Researcher: A binder for this site must fit exposed backbone, small hydrophobic patches and charges of both signs, all while displacing water. The target is the HTH-type transcriptional regulator SarZ from Pseudonocardia, and the design is a 66-residue minibinder.

Target: MPEEPHPRPPRPTGPDRWTTVAELLTRAGAGVSAYRRRRVAEHGLSHTGFAVLQAIEGTGGLVQRELAAHVRVGPTTLTPVLDALEDDGLVVRATVRADRRVRRVVITDAGRGRLLAARSAVRAPRVPDPPRAHAGAIREYLIAVIAAMEQDHRGQKL

Starting design: SFDEYVRSLLEGFEFDDFRADDALFYIGRRIRKILASGGNSEEDRREIERLKRLAREIMERLRAAR

Modelled complex:
Amino acid sequence: MPEEPHPRPPRPTGPDRWTTVAELLTRAGAGVSAYRRRRVAEHGLSHTGFAVLQAIEGTGGLVQRELAAHVRVGPTTLTPVLDALEDDGLVVRATVRADRRVRRVVITDAGRGRLLAARSAVRAPRVPDPPRAHAGAIREYLIAVIAAMEQDHRGQKL
Amino acid sequence: SFDEYVRSLLEGFEFDDFRADDALFYIGRRIRKILASGGNSEEDRREIERLKRLAREIMERLRAAR
Repeated sequence: MPEEPHPRPPRPTGPDRWTTVAELLTRAGAGVSAYRRRRVAEHGLSHTGFAVLQAIEGTGGLVQRELAAHVRVGPTTLTPVLDALEDDGLVVRATVRADRRVRRVVITDAGRGRLLAARSAVRAPRVPDPPRAHAGAIREYLIAVIAAMEQDHRGQKL
Repeated sequence: SFDEYVRSLLEGFEFDDFRADDALFYIGRRIRKILASGGNSEEDRREIERLKRLAREIMERLRAAR
């Protein structure tokens, strides 16, 4: 059994040697996620709005219930998002020719432009690259953690 | 509605960063739309102040959750 390191007083900010890898992953993941949401918001899309446009881009559109399932939100969350996107001219509701009772949420040219700008913004790196000497090992470890967490989740939800 | 959406967030048992960030986004969007249409009436000023209060409450909840 490895000996636990002798603890030192915690620093006011940033990690120290007492912070577990799991805690580091949680904090790093939350920080990266918040950064990406900020970049998307700076380009005029909420997190859910960005997910909606990505879900319908390159399709003939989706009906609202399909869209809710795709972005994994309830109708209370989705309806105001769609209303705002439509008001901003980023989507329209279109009748399906095969069944005129059915209306799809369809991306507009303005919506595609907004989506591309937000996509480009989240790809612009602020996240530091890992040291080259360790990049392969770090990547392999992160992939293994992701796989393990996804397998545990599937085992608990059917 | 927008108000039901924000209330659902604030009254929920599990505060969610994603939902909070979305709510703050839509509060900001609403304030910007009022200002773009003039924003000078007493009604407009009251609505902006109400929205700012909602945003502060969400921000306080975010700080407490961290």

Modeller: All structures and binding outcomes here are computed, not measured. Each mutant is made from, and compared with, the incumbent, meaning the best design so far.

Researcher: What does changing binder arginine 29 to leucine do?

Modeller: Arg29, in helix 2, forms salt bridges with target Asp87 and Asp88, and lies against Ala84 while hydrogen bonding to its backbone. The mutant ranks far lower, with no reliable bound arrangement. Leucine probably fails because it offers this acidic patch neither charge nor a side-chain hydrogen bond.

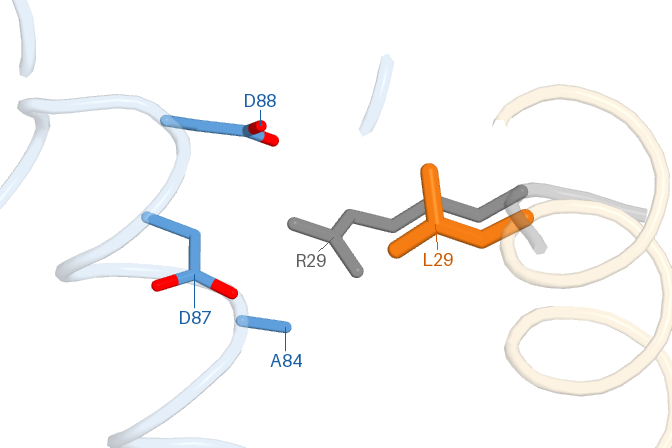
Arginine 29 to leucine beside target Ala84, Asp87 and Asp88, with the old side chain gray, the new orange and the target's residues blue. In every panel, a dashed line is a polar contact in that particular model; some don't hold up in repeat predictions, and the text doesn't count them.

Researcher: What about aspartate 22 to glutamine with lysine 33 to arginine, both in helix 2?

Modeller: Asp22 touches target His47 and hydrogen bonds to the backbone of His47 and Thr48, plus the Thr48 side chain. Binder Lys33 pairs with target Asp87. This combination ranks lower. Gln22 loses the His47 packing and Thr48 backbone bond, Arg33 switches to target Asp88, and binder Tyr26 leaves target Ala84. Either replacement could contribute.

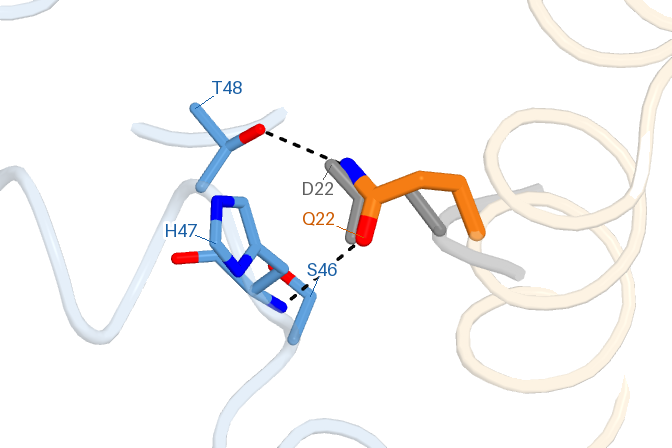
Aspartate 22 to glutamine near target Ser46, His47 and Thr48.

Researcher: And aspartate 22 to asparagine?

Modeller: That puts a similarly sized amide where the carboxylate meets target His47 and Thr48. It ranks far lower, and its placement is uncertain. Backbone NH groups likely prefer a charged acceptor.

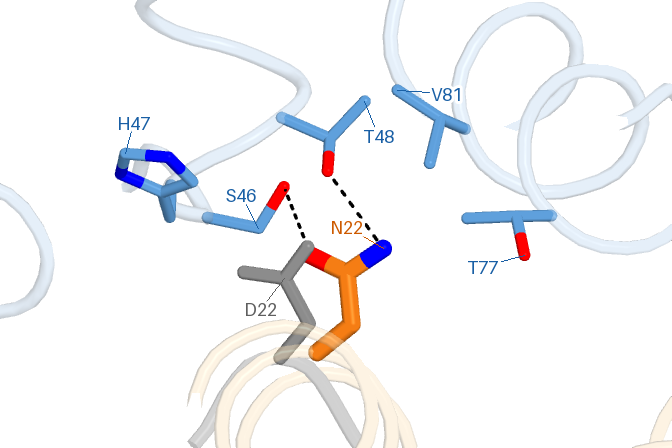
Aspartate 22 to asparagine with target Ser46, His47, Thr48, Thr77 and Val81.

Researcher: How does aspartate 17 to asparagine fare?

Modeller: Asp17, early in helix 2, only grazes target Arg37. The replacement ranks lower. Asn17 grazes it too, so contacts don't explain this, though longer-range charge attraction might.

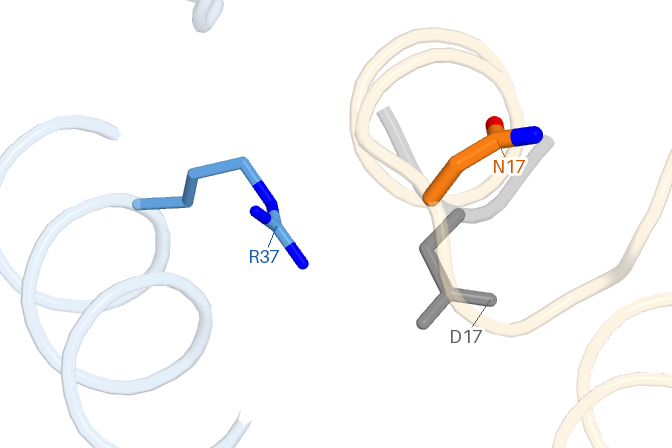
Aspartate 17 to asparagine near target Arg37.

Researcher: Take phenylalanine 18 to tyrosine with phenylalanine 25 to tyrosine.

Modeller: Both are in helix 2, Phe18 against target Arg37 and His47, and Phe25 across target Ala41, Gly44, Leu45 and Ser46. Together they rank lower. Those contacts persist, and Tyr25 even adds a hydrogen bond to the Gly44 backbone. Stripping water from either hydroxyl may cost more than that bond repays.

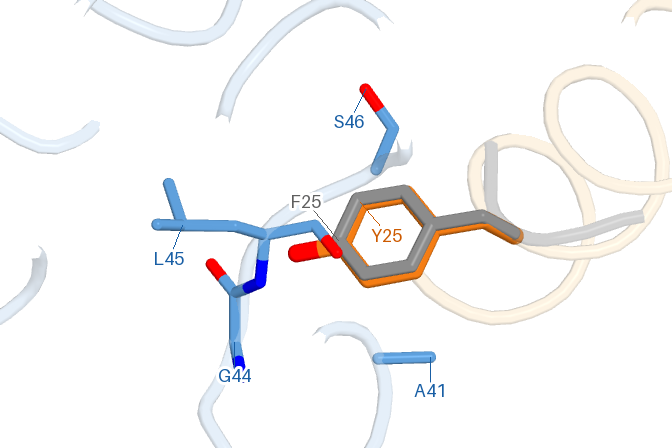
Phenylalanine 25 to tyrosine with target Ala41, Gly44, Leu45 and Ser46.

Researcher: What follows from tyrosine 5 to glutamate with leucine 54 to lysine?

Modeller: Tyr5, in helix 1, rests on target Thr77 and Pro80, while Leu54, in helix 3, has no lasting target contact. The pair ranks lower. Glu5 keeps only Pro80 and approaches target Asp83, although binder Ser8 gains hydrogen bonds to target Thr76 and Thr77. Lys54 stays off the interface. Repulsion from Asp83 is plausible, but so is a disturbed binder fold.

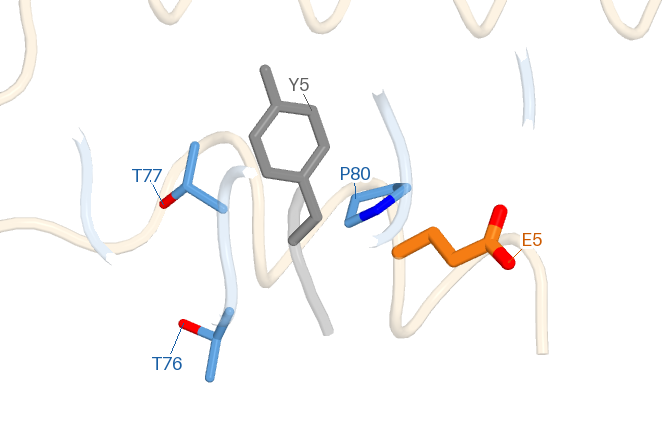
Tyrosine 5 to glutamate near target Thr76, Thr77 and Pro80.

Researcher: What does aspartate 22 to glutamine do alone?

Modeller: Again, the aspartate bonds to target His47 and Thr48. Glutamine ranks lower by itself too. It retains hydrogen bonds to the His47 backbone and Thr48 side chain, but loses the Thr48 backbone bond and His47 packing. A longer, neutral group apparently reproduces only part of the network.

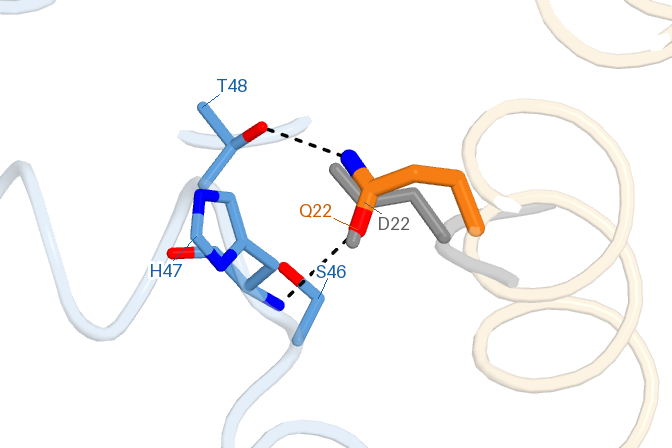
Aspartate 22 to glutamine beside target Ser46, His47 and Thr48.

Researcher: And next door, aspartate 21 to glutamine?

Modeller: Asp21 lies against target Arg37 in a salt bridge. The mutant ranks lower. Gln21 still touches Arg37, but the bridge disappears, as does binder Phe18's contact with that arginine. The charge pair may hold Arg37 against the ring.

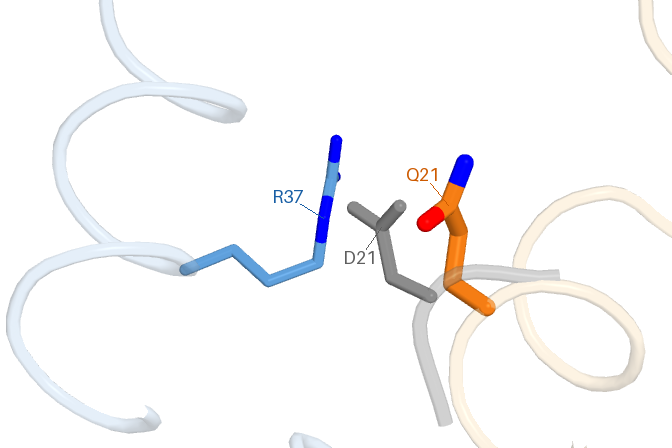
Aspartate 21 to glutamine beside target Arg37.

Researcher: How about aspartate 22 to proline?

Modeller: This removes the carboxylate that engages target His47 and Thr48. The design ranks far lower, and no convincing complex emerges. Proline's side chain cannot accept hydrogen bonds and may also distort helix 2.

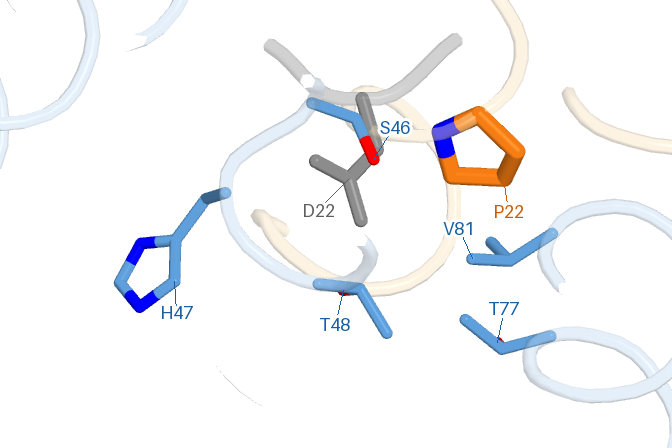
Aspartate 22 to proline with target Ser46, His47, Thr48, Thr77 and Val81.

Researcher: What happens with phenylalanine 25 to tryptophan?

Modeller: Phe25 covers target Ala41 and the loop from Gly44 to Ser46. Tryptophan ranks lower. It touches the same residues, leaving the cause unclear; perhaps the larger ring fits the loop less neatly.

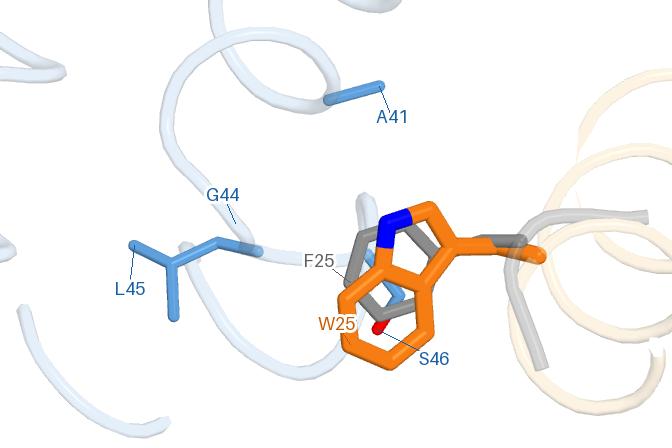
Phenylalanine 25 to tryptophan with target Ala41, Gly44, Leu45 and Ser46.

Researcher: And tyrosine 5 to isoleucine?

Modeller: The tyrosine spans target Thr77 and Pro80. With isoleucine, the design ranks lower. Only the Pro80 contact survives, suggesting that the shorter, branched side chain lacks the ring's reach.

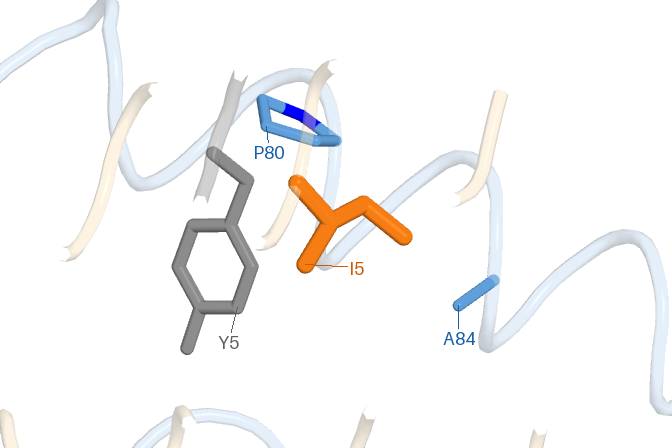
Tyrosine 5 to isoleucine near target Pro80 and Ala84, with the old binder overlaid on the new pose.

Researcher: Consider aspartate 17 to tryptophan with phenylalanine 25 to methionine.

Modeller: Asp17 brushes target Arg37, and Phe25 covers target Ala41 and the adjoining loop. This mutant ranks far lower and has no dependable placement. Lost charge, added bulk or the missing flat ring at 25 could each be responsible. The starting design remains the incumbent.

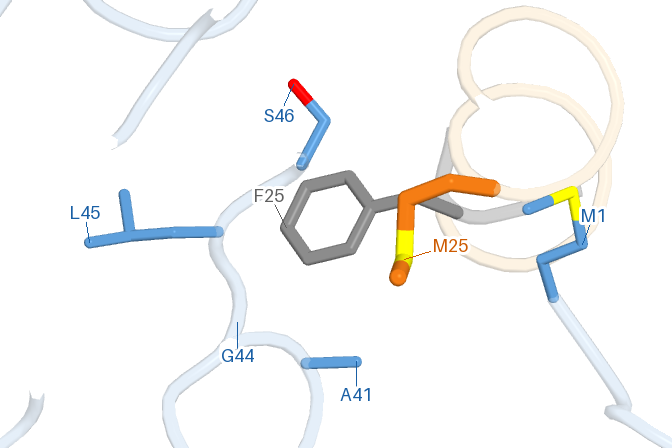
Phenylalanine 25 to methionine with target Ala41, Gly44, Leu45 and Ser46.

Researcher: What about tyrosine 5 to phenylalanine with phenylalanine 18 to tryptophan?

Modeller: Tyr5 meets target Thr77 and Pro80, and Phe18 meets target Arg37 and His47. The mutant ranks higher and becomes the incumbent, carrying both replacements forward. The new rings keep those partners, and Phe5 adds target Val81. Binder Ser8 now touches target Thr76 and hydrogen bonds to Thr77, which binder Leu9 also contacts. Binder Phe25 and Tyr26 lose target Ala41 and Ala84, respectively. Helix 1 may seat better, but neither replacement can be credited alone.

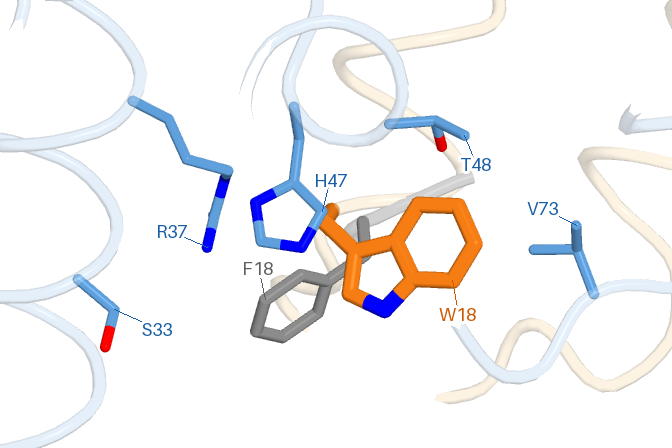
Phenylalanine 18 to tryptophan among target Ser33, Arg37, His47, Thr48 and Val73.

Researcher: From there, how does aspartate 22 to glycine with tyrosine 26 to leucine fare?

Modeller: Asp22 engages target Ser46 through Thr48. Tyr26, also in helix 2, touches target Ser46 and Val81 and hydrogen bonds to that serine. The pair ranks far lower. Gly22 scarcely reaches target His47, and Leu26 meets target Pro80. The binder shifts: its Phe5 trades target Val81 for Thr76, its Ser8 loses its contacts, and its Phe25 regains target Ala41. Losing both polar anchors probably lets it slide.

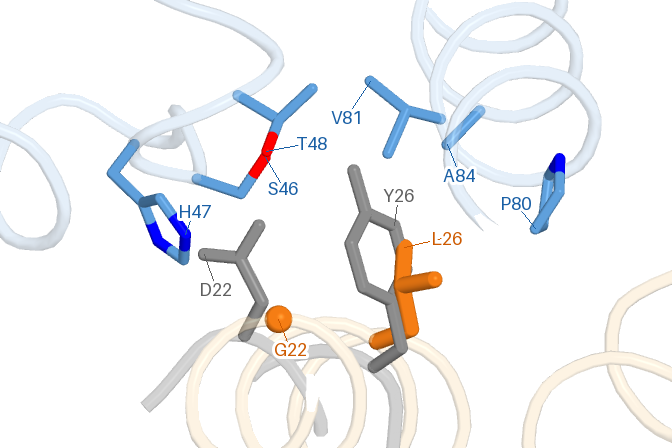
Tyrosine 26 to leucine and aspartate 22 to glycine with target Ser46, His47, Thr48, Pro80, Val81 and Ala84.

Researcher: And tyrosine 26 to valine alone?

Modeller: Tyr26 bridges target Ser46 and Val81. Valine ranks far lower, leaving the binding geometry unresolved. It presumably lacks both the reach and the hydroxyl needed to span them.

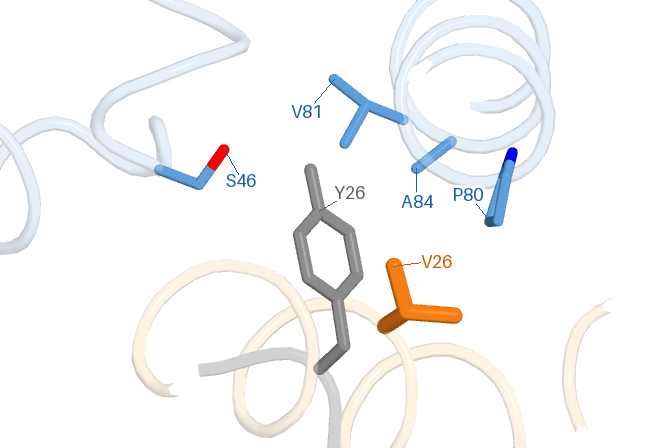
Tyrosine 26 to valine near target Ser46, Pro80, Val81 and Ala84.

Researcher: What does phenylalanine 5 to arginine do?

Modeller: Phe5 sits against target Thr77, Pro80 and Val81. This replacement ranks lower. Arg5 retains only Pro80, and binder Ser8 and Leu9 lose Thr77, although Ser8 bonds to the target Thr76 backbone and binder Phe25 regains target Ala41. A flexible, charged chain seems a poor match for this largely nonpolar patch.

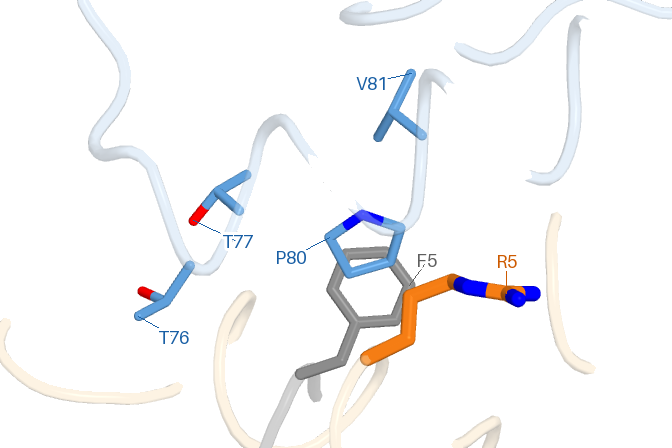
Phenylalanine 5 to arginine with target Thr76, Thr77, Pro80 and Val81.

Researcher: How about aspartate 16 to glutamate?

Modeller: Asp16, in the loop before helix 2, only skims target Arg37. Glutamate ranks higher, and this mutant becomes the incumbent. Glu16 makes no persistent target contact, while binder Phe25 recovers target Ala41. No direct contact explains the gain; the binder's loop may adjust how helix 2 sits.

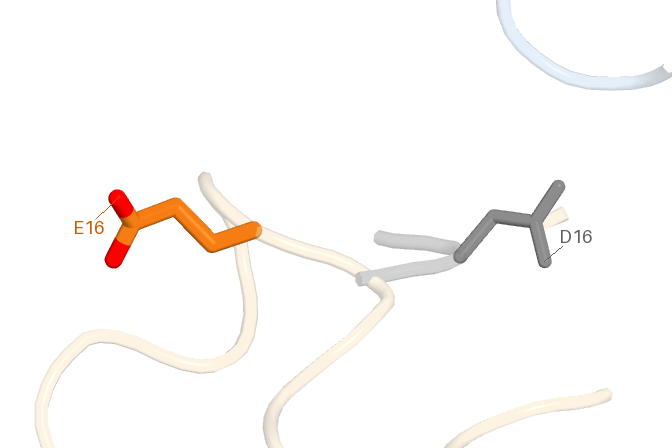
Aspartate 16 to glutamate, with the old binder overlaid on the new pose and no target residue near enough to draw.

Researcher: And phenylalanine 5 to leucine with tyrosine 26 to asparagine?

Modeller: Phe5 covers target Thr77, Pro80 and Val81, and Tyr26 links target Ser46 and Val81. Together the replacements rank far lower. Leu5 touches target Thr76 instead, Asn26 hardly reaches target Ala84, and binder Ser8 and Leu9 lose their contacts. Binder Arg19 gains a hydrogen bond to target Thr77, and binder Lys33 a salt bridge to target Asp88, but these apparently cannot offset losing both rings.

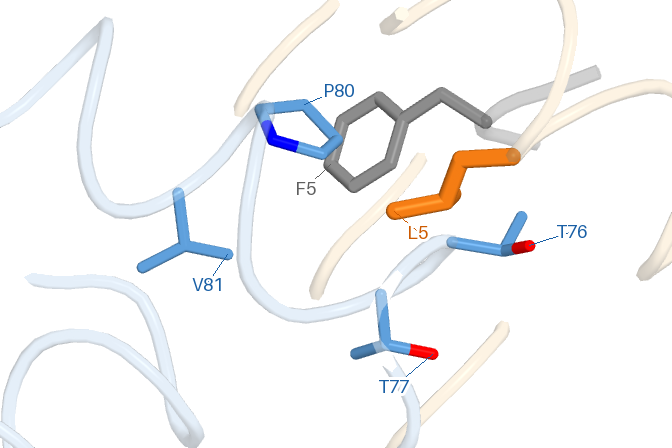
Phenylalanine 5 to leucine with target Thr76, Thr77, Pro80 and Val81.

Researcher: Which design is best overall?

Modeller: The one combining tyrosine 5 to phenylalanine, aspartate 16 to glutamate and phenylalanine 18 to tryptophan. It ranks far higher than the start, with a confidently predicted interface.

Final design: SFDEFVRSLLEGFEFEDWRADDALFYIGRRIRKILASGGNSEEDRREIERLKRLAREIMERLRAAR

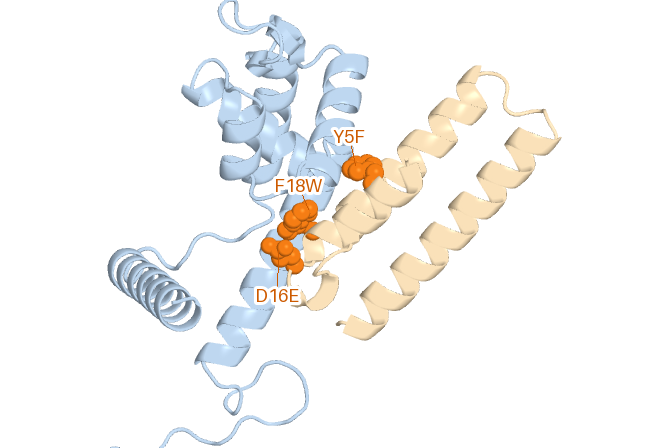
The final complex, with the target pale blue, the binder pale orange and side chains that differ from the start as orange spheres.

Researcher: So what does this target want from a binder?

Modeller: The predictions favor a helix 2 that mixes precisely placed charges with aromatic rings. Binder Asp22 supplies a short carboxylate for the backbone of target His47 and Thr48. Binder Asp21 pairs with target Arg37, while binder Arg29 and Lys33 answer target Asp87 and Asp88. Among the binder's rings, Phe25 suits the target loop from Gly44 to Ser46, and Tyr26 joins target Ser46 to Val81.

They also favor, as a pair, binder Phe5 over target Thr77, Pro80 and Val81 and binder Trp18 against target Arg37, His47 and Val73. Binder Ser8 and Leu9 add contacts with target Thr77, and Glu16 and Asp17 are preferred at the binder's edge. They disfavor neutralizing binder positions 21, 22 or 29, putting charged or aliphatic side chains at 5, enlarging the ring at 25, or shrinking Tyr26.